# Substitutions in a minibinder against a DUF3240 domain-containing protein

The surface covered by this binder consists of two helical stretches and their adjoining loops on a DUF3240 domain-containing protein from Gammaproteobacteria. One stretch mixes acidic and aliphatic side chains, and the other presents a pair of amides. The binder is a helical miniprotein of 92 residues.

Target sequence: MRTLLMINIPPTLEEDMVDYLLALDDVDGFTTFAVNGHGEGSYANVAEQVSGHRRRIHFEVLVEPGTVGTVIAGLANQVGKGIHYWYLPVSGFGQT

Starting binder sequence: SEERERFFERLEFLQVVMDKLNRLISDGSSGPAIRKIFRVVKRIAARVLRESNSPPSLRLELNAENPDDEEIRRIIALLREFVEAELERLRQ

Backbone model:
Amino acid sequence: MRTLLMINIPPTLEEDMVDYLLALDDVDGFTTFAVNGHGEGSYANVAEQVSGHRRRIHFEVLVEPGTVGTVIAGLANQVGKGIHYWYLPVSGFGQT
Amino acid sequence: SEERERFFERLEFLQVVMDKLNRLISDGSSGPAIRKIFRVVKRIAARVLRESNSPPSLRLELNAENPDDEEIRRIIALLREFVEAELERLRQ
């Protein structure tokens, strides 16, 4: 049984987040992709001010349910602030 | 500044990972386990050294090919000395 942990960060934290996750024993791997965030908030540059959205990086991390707490607990101190996360159970997981 | 604070935190995290690597070596952990954490140390250190006034000799040591456990310990000791000096500088 696995849990999908989703983490959304400002791009300035990307390399620090990758370092953090790579250092954890119970994280086998993760996938990242760039996204545009919409809503209230500060913009980082002129392009964001014009477009009305913020660049963010999304992380997908499949972990054992017991690992979720460990990952989350270190985010603020080891990576930084402004990190959003949520998680949900995965009904199935496999590899060919 | 925000950039300075993140650089400070990166230095502190590098110390955490180096401590973990020293423990893995002391505990007789497997070669793959040691190499995995050493790769993380190299990732963080490369960015830290690039963003600071680091000695070229230290950057060369970091890129050593296939270091054994003793070489890894020596590289960590050199990195720790540099990191501690940088942290002291930033406190001023």
């Amino acid at each position: 049984m696995r849990t999908l942990l989703m983490i959304n960060i400002p791009p300035t934290l990307e390399e620090d987040m990758v370092d953090y996750l790579l250092a954890l024993d119970d994280v086998d791997g993760f996938t990242t992709f760039a996204v545009n965030g919409h809503g209230e908030g500060s913009y980082a540059n002129v392009a964001e001010q014009v477009s009305g959205h913020r660049r963010r990086i999304h992380f997908e991390v499949l972990v054992e349910p017991g690992t979720v707490g460990t990952v989350i607990a270190g985010l603020a101190n080891q990576v930084g602030k402004g990190i959003h996360y949520w998680y949900l159970p995965v009904s199935g997981f496999g590899q060919t | 500044s925000e950039e300075r604070e993140r650089f400070f935190e990166r230095l502190e995290f590098l110390q955490v990972v180096m401590d973990k690597l020293n423990r893995l070596i002391s505990d007789g952990s497997s070669g793959p386990a040691i190499r995995k954490i050493f790769r993380v140390v190299k990732r963080i250190a490369a960015r830290v050294l690039r963003e600071s006034n680091s000695p070229p000799s230290l950057r060369l040591e970091l890129n050593a090919e296939n270091p054994d456990d003793e070489e890894i310990r020596r590289i960590i000791a050199l990195l720790r000395e540099f990191v501690e000096a940088e942290l002291e500088r930033l406190r001023q």

Every structure and every effect on binding described here comes from computation, not experiment.

In binder helix 1, Arg10 forms a salt bridge with target Asp16, and Phe13 rests against target Asp19, Tyr20, Ala23 and Gln78. Binder Lys20 pairs with target Asp25 and hydrogen-bonds to the backbone of Ala23. In helix 2, Val40 covers target Leu22 and Ala23, Ile44 meets target Asp19, and Arg43 and Arg47 share the target's acidic cluster of Glu15, Asp16 and Asp19. Each variant is compared with the parent sequence, meaning the best design up to that point.

## I37M

My guess from the model is that I37M weakens binding. Ile37, in binder helix 2, only grazes target Ala23, and methionine adds no more than a brush with target Asp25. The longer, more flexible side chain may gain too little packing to pay for being held in place. Ile37 stays.

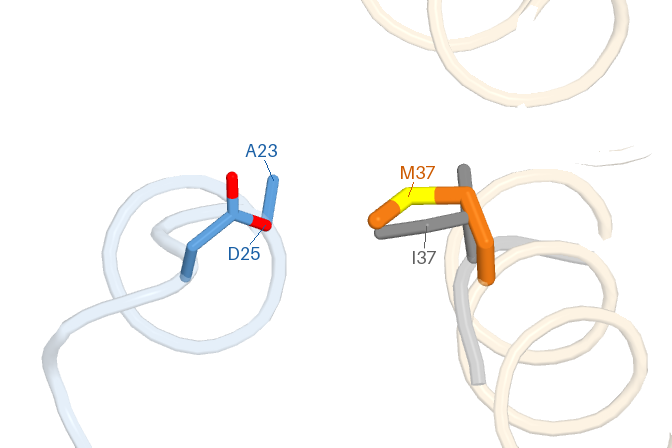
I37M near target Ala23 and Asp25, with the old side chain in gray, the new one in orange and target residues in blue. Each close-up shows one of several predicted models, with close polar atoms joined by dashes; the description keeps to bonds found in a majority of the models.

## F13W, V40K and R43N

Built from the parent sequence, the F13W/V40K/R43N variant is predicted to be by far the weaker binder. It has no reliable placement on the target, so its new contacts are unknown. It enlarges the ring in helix 1, puts a charge where Val40 meets nonpolar target Leu22 and Ala23, and removes the arginine paired with target Glu15 and Asp19. These effects cannot be separated, and the variant is dropped.

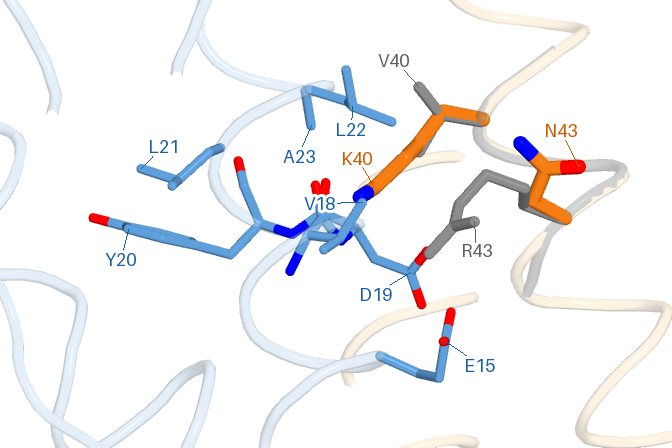
V40K and R43N laid onto the parent's pose, with target Glu15 and Val18 through Ala23.

## R43T

In this binder, R43T is predicted to reduce binding sharply. Arg43 forms salt bridges with target Glu15 and Asp19, hydrogen-bonds to the Glu15 backbone and lies against Val18 and Leu22. With threonine, no dependable complex emerges. The lost contacts may contribute, but so may threonine itself, whose branched side chain sits poorly in helices. The parent is unchanged.

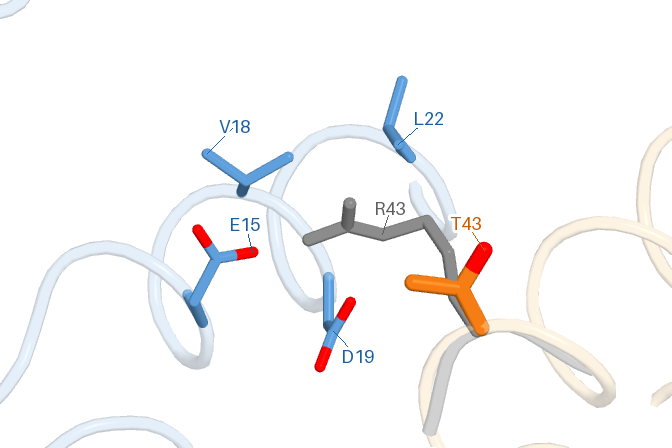
R43T laid onto the parent's pose, with target Glu15, Val18, Asp19 and Leu22.

## R47N

R47N vs. the parent sequence: much weaker, as modelled. Arg47 reaches from helix 2 to pair with target Asp16 and Asp19 while leaning on Glu15. The variant cannot be placed with confidence, probably because a short, neutral asparagine can neither span those carboxylates nor offset their charge. Arg47 is retained.

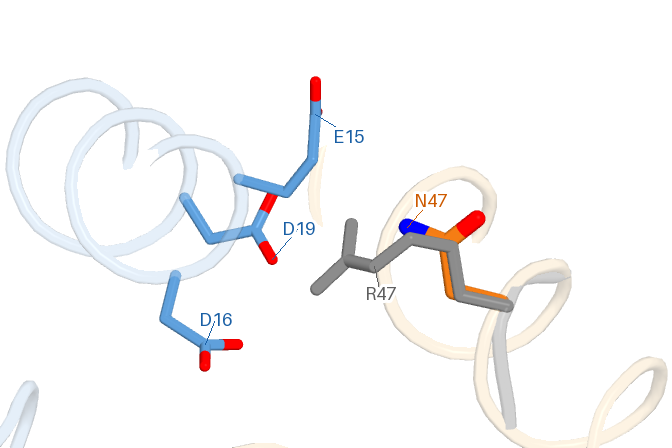
R47N laid onto the parent's pose, with target Glu15, Asp16 and Asp19.

## E9N

I expect from the model that E9N strengthens binding. Glu9, in binder helix 1, just reaches target Val79, and asparagine lightly touches both Asn77 and Val79. Nearby, binder Arg6 gains packing against target Leu13. These small changes offer only a partial explanation, and shedding a negative charge may also help against such an acidic site. E9N enters the parent sequence.

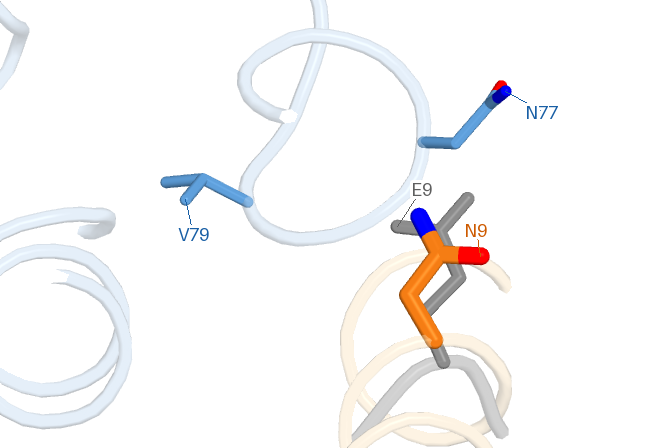
E9N with target Asn77 and Val79.

## E5T, N9D and R10V

The E5T/N9D/R10V variant, built from the new parent, is computed to be a much weaker binder, with no trustworthy bound arrangement. In the parent's helix 1, Glu5 skims target Lys81 and Arg10 pairs with target Asp16. Valine cannot make that salt bridge, and Asp9 brings back a negative charge. Either could matter, but neither is isolated. None of the three is kept.

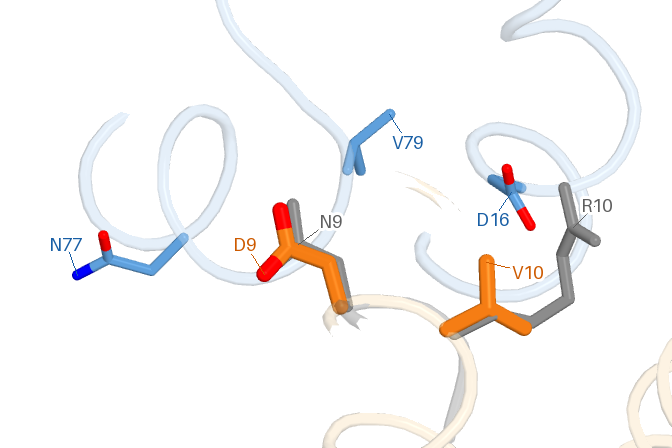
N9D and R10V laid onto the parent's pose, with target Asp16, Asn77 and Val79.

## V17M, I44M and R47F

In this binder, V17M, I44M and R47F together greatly reduce predicted binding, and the pose becomes uncertain. The methionines replace Val17, at the edge of target Ala23, and Ile44, against target Asp19. Phenylalanine cannot reproduce the salt bridges of binder Arg47, a plausible cause given R47N, although the methionines may contribute. The parent stands.

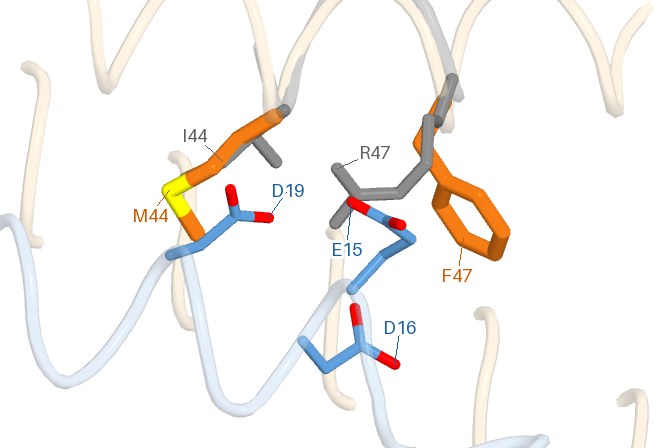
R47F and I44M laid onto the parent's pose, with target Glu15, Asp16 and Asp19.

## R10K, K36V and R47Y

R10K/K36V/R47Y vs. the parent sequence: far weaker by prediction, with the binder shifted on the target. Lys10 hydrogen-bonds to the backbone of target Gln78 instead of pairing with Asp16, Val36 settles against target Leu22, and Tyr47 finds no lasting partner.

Elsewhere, binder Asn9 gains contact with target Asn77 and Gln78, and binder Lys20 moves its hydrogen bond from target Ala23 to Leu22. The new contacts apparently cannot make up for the salt bridges lost at the acidic cluster. The variant is set aside.

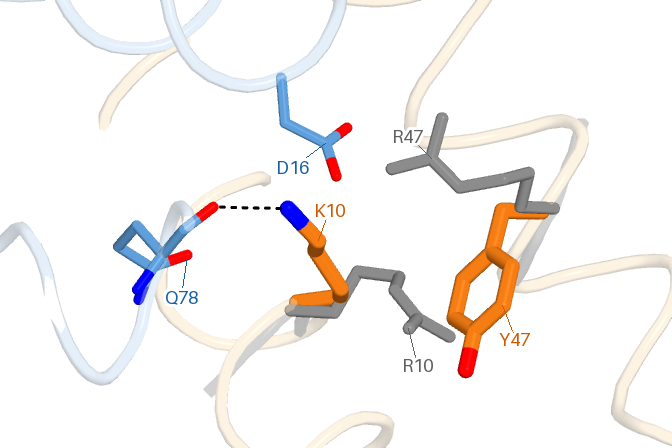
R47Y and R10K with target Asp16 and Gln78, the old binder laid onto the new pose.

## R6M, R43N and I44T

My guess from the model is that R6M, R43N and I44T together leave binding about unchanged. Met6, in helix 1, covers target Thr12 and Leu13 as arginine does. Asn43 and Thr44 scarcely reach target Asp19, giving up the salt bridges of Arg43 and the packing at both positions.

Meanwhile, binder Asn9 nestles against target Asn77, Gln78 and Val79, which may compensate. Arg43 is thus replaceable in at least one setting, despite the R43T result. With no clear gain, the parent is kept.

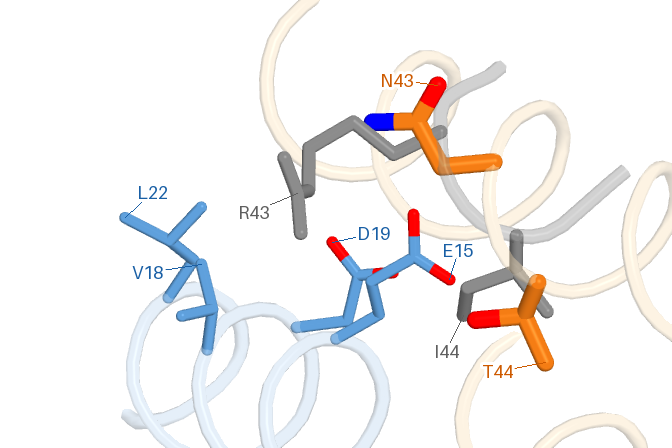
R43N and I44T with target Glu15, Val18, Asp19 and Leu22.

## A46R

The A46R variant is modelled as neither stronger nor weaker than its parent. Position 46 adjoins Arg47 in helix 2, but neither alanine nor arginine there holds a contact with the target. Extra positive charge seems to do little without a partner. Ala46 remains.

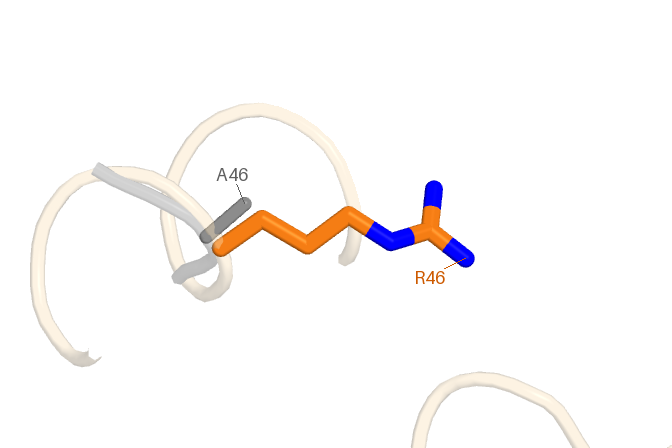
A46R, with no target residue close enough to be drawn.

## R6K, F13Y and R43M

In this binder, R6K, F13Y and R43M are expected to reduce binding severely, and no convincing pose is found. Lysine keeps the charge beside target Thr12 and Leu13, tyrosine adds a hydroxyl to the ring facing target Asp19, Tyr20 and Gln78, and methionine removes a charge from helix 2. The hydroxyl may be hard to accommodate, but the cause is unresolved. The parent carries on.

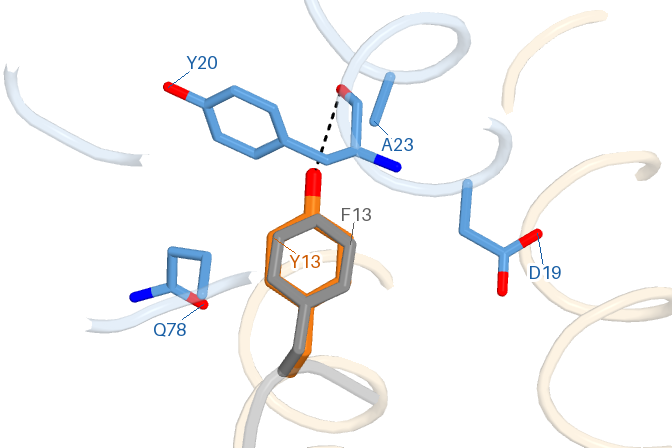
F13Y with target Asp19, Tyr20, Ala23 and Gln78.

## F13H, V16I and K20V

F13H/V16I/K20V vs. the parent sequence: much weaker in the computation. Along helix 1, His13 keeps the partners of phenylalanine, and Ile16 presses more closely on target Gln78. Val20, however, loses lysine's salt bridge to target Asp25 and its hydrogen bond to the Ala23 backbone. Binder Arg43 also lets go of target Glu15 and Val18. Losing Lys20 is a likely cause, though it is not tested alone, and all three substitutions are discarded.

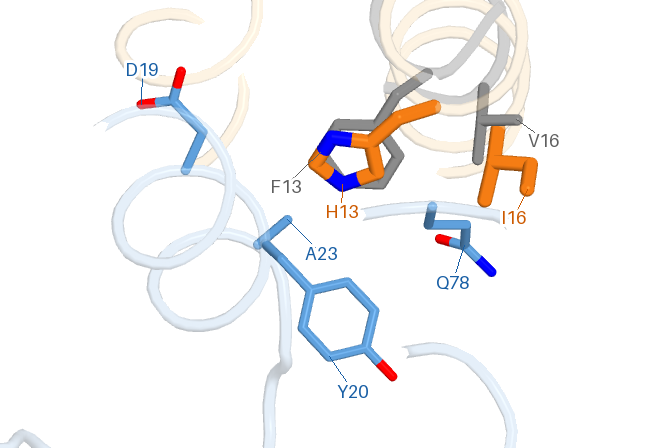
F13H and V16I with target Asp19, Tyr20, Ala23 and Gln78.

## R6N, N9D and F13A

I expect R6N, N9D and F13A together to weaken binding greatly. The model gives no secure pose from which to read contacts. The variant shortens the side chain lying on target Thr12 and Leu13, puts an acid near target Asn77 and Val79, and removes the ring at binder position 13. Asp9 again appears in a poorly performing variant, which is suggestive without assigning blame. The parent is unchanged.

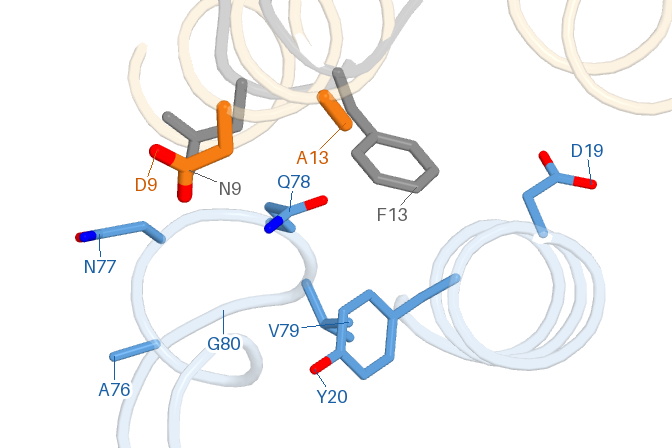
F13A and N9D with target Asp19, Tyr20 and Ala76 through Gly80.

## K36E

Built from the parent sequence, K36E is predicted to be much the weaker binder and has no reliable placement. Lys36, in helix 2, only brushes target Leu22, Leu24, Asp25 and Val27, so lost packing explains little. More likely, glutamate is repelled by Asp25 and the generally acidic surface. Lys36 stays.

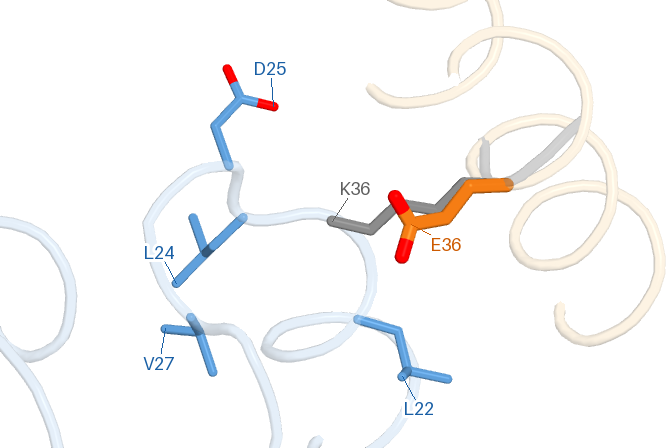
K36E laid onto the parent's pose, with target Leu22, Leu24, Asp25 and Val27.

## R6M

In this binder, R6M alone does not appreciably alter predicted binding. Methionine and arginine both lie against target Thr12 and Leu13, suggesting that this position uses a long side chain for packing and has little need of the charge. Arg6 is kept.

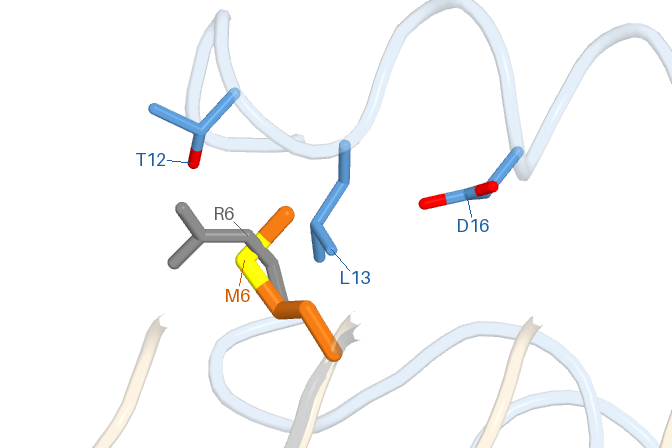
R6M with target Thr12, Leu13 and Asp16.

## N9T, V16Y and R47N

N9T/V16Y/R47N vs. the parent sequence: far weaker as modelled, with no well-defined complex. Threonine replaces the amide near target Asn77 and Val79, and tyrosine adds bulk beside target Gln78. R47N causes a large predicted loss by itself, so this result says little about the other two. None is carried forward.

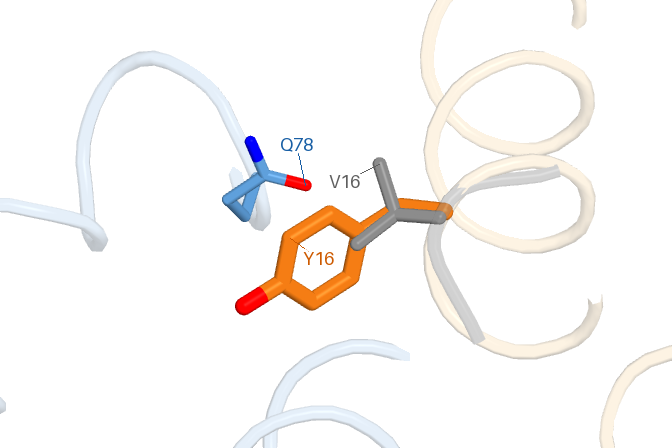
V16Y laid onto the parent's pose, with target Gln78.

## F13A, L49I and I72R

My guess from the model is that F13A, L49I and I72R together strengthen binding. Ala13 gives up target Asp19 and Tyr20 but keeps Gln78. Binder Asn9 now fits against target Asn77 and Gln78, and binder Val16 also closes on Gln78. In exchange, Val40 loses target Ala23, and Arg43 loses target Glu15 and Val18.

Removing the ring may let helix 1 sit more snugly around Gln78. Positions 49, in helix 2, and 72, in helix 4, make no persistent target contact before or after, but they could act through the fold or net charge, so F13A cannot take sole credit. All three enter the parent sequence.

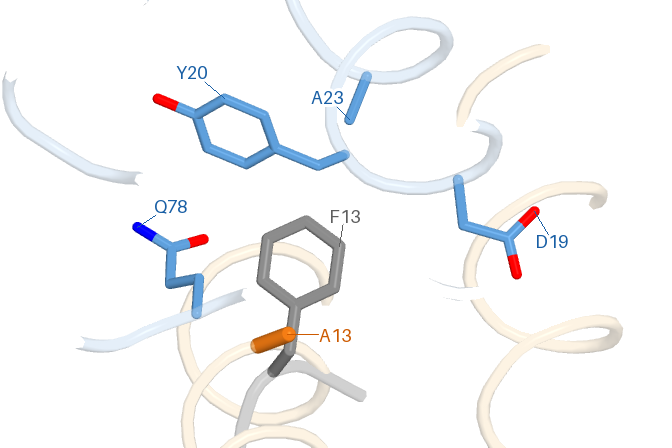
F13A with target Asp19, Tyr20, Ala23 and Gln78.

## R10Q, A13G and R47K

The R10Q/A13G/R47K variant, built from the updated parent, is computed to bind far more weakly and cannot be placed reliably. Glutamine removes the charge facing target Asp16. Glycine removes the methyl group on target Gln78 and may loosen the helix. Lysine stays positive but lacks the broad guanidinium with which Arg47 now engages target Glu15, Asp16 and Asp19. Any of these may contribute, and the variant is dropped.

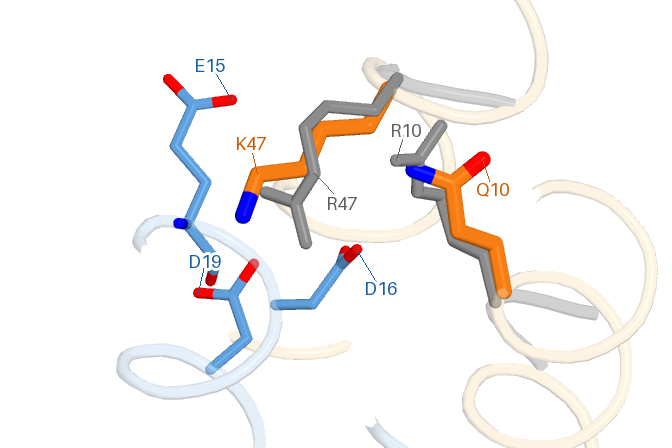
R47K and R10Q laid onto the parent's pose, with target Glu15, Asp16 and Asp19.

## The final design: E9N, F13A, L49I and I72R

The best design overall carries E9N, F13A, L49I and I72R. It is predicted to bind far better than the starting design, and its interface is modelled with confidence.

Final binder sequence: SEERERFFNRLEALQVVMDKLNRLISDGSSGPAIRKIFRVVKRIAARVIRESNSPPSLRLELNAENPDDEERRRIIALLREFVEAELERLRQ

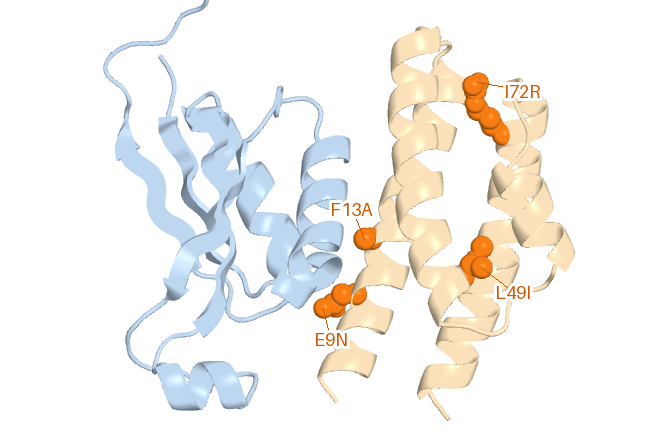
The whole final complex, with the target in pale blue, the binder in pale orange and side chains that differ from the start as orange spheres.

## What this target wants from a binder

The predictions favor long, positive side chains aimed at the target's acids. Binder Arg47, spanning target Glu15, Asp16 and Asp19, has the clearest support, since every variant lacking it fares far worse. Arg10 opposite target Asp16 and Lys20 opposite target Asp25 also look worth keeping, although they are only changed in combinations. Arg43 pairs with target Asp19 but depends on context: threonine alone is strongly disfavored, while asparagine is tolerated alongside R6M and I44T.

Around target Asn77, Gln78 and Val79, the predictions favor compact, neutral side chains, namely binder Asn9, Ala13 and Val16, with alanine supported only in the company of L49I and I72R. Binder position 6 accepts arginine or methionine against target Thr12 and Leu13. In the final model, Ile37, Val40 and Ile44 supply aliphatic packing along target Ala23, Leu22 and Asp19.

The main things to avoid are neutral replacements for Arg47, glutamate at binder position 36, methionine at 37 and probably any acid at 9. Charge appears most useful where it meets a partner, as binder Glu5 does with target Lys81, while an unpaired arginine at position 46 brings no predicted gain.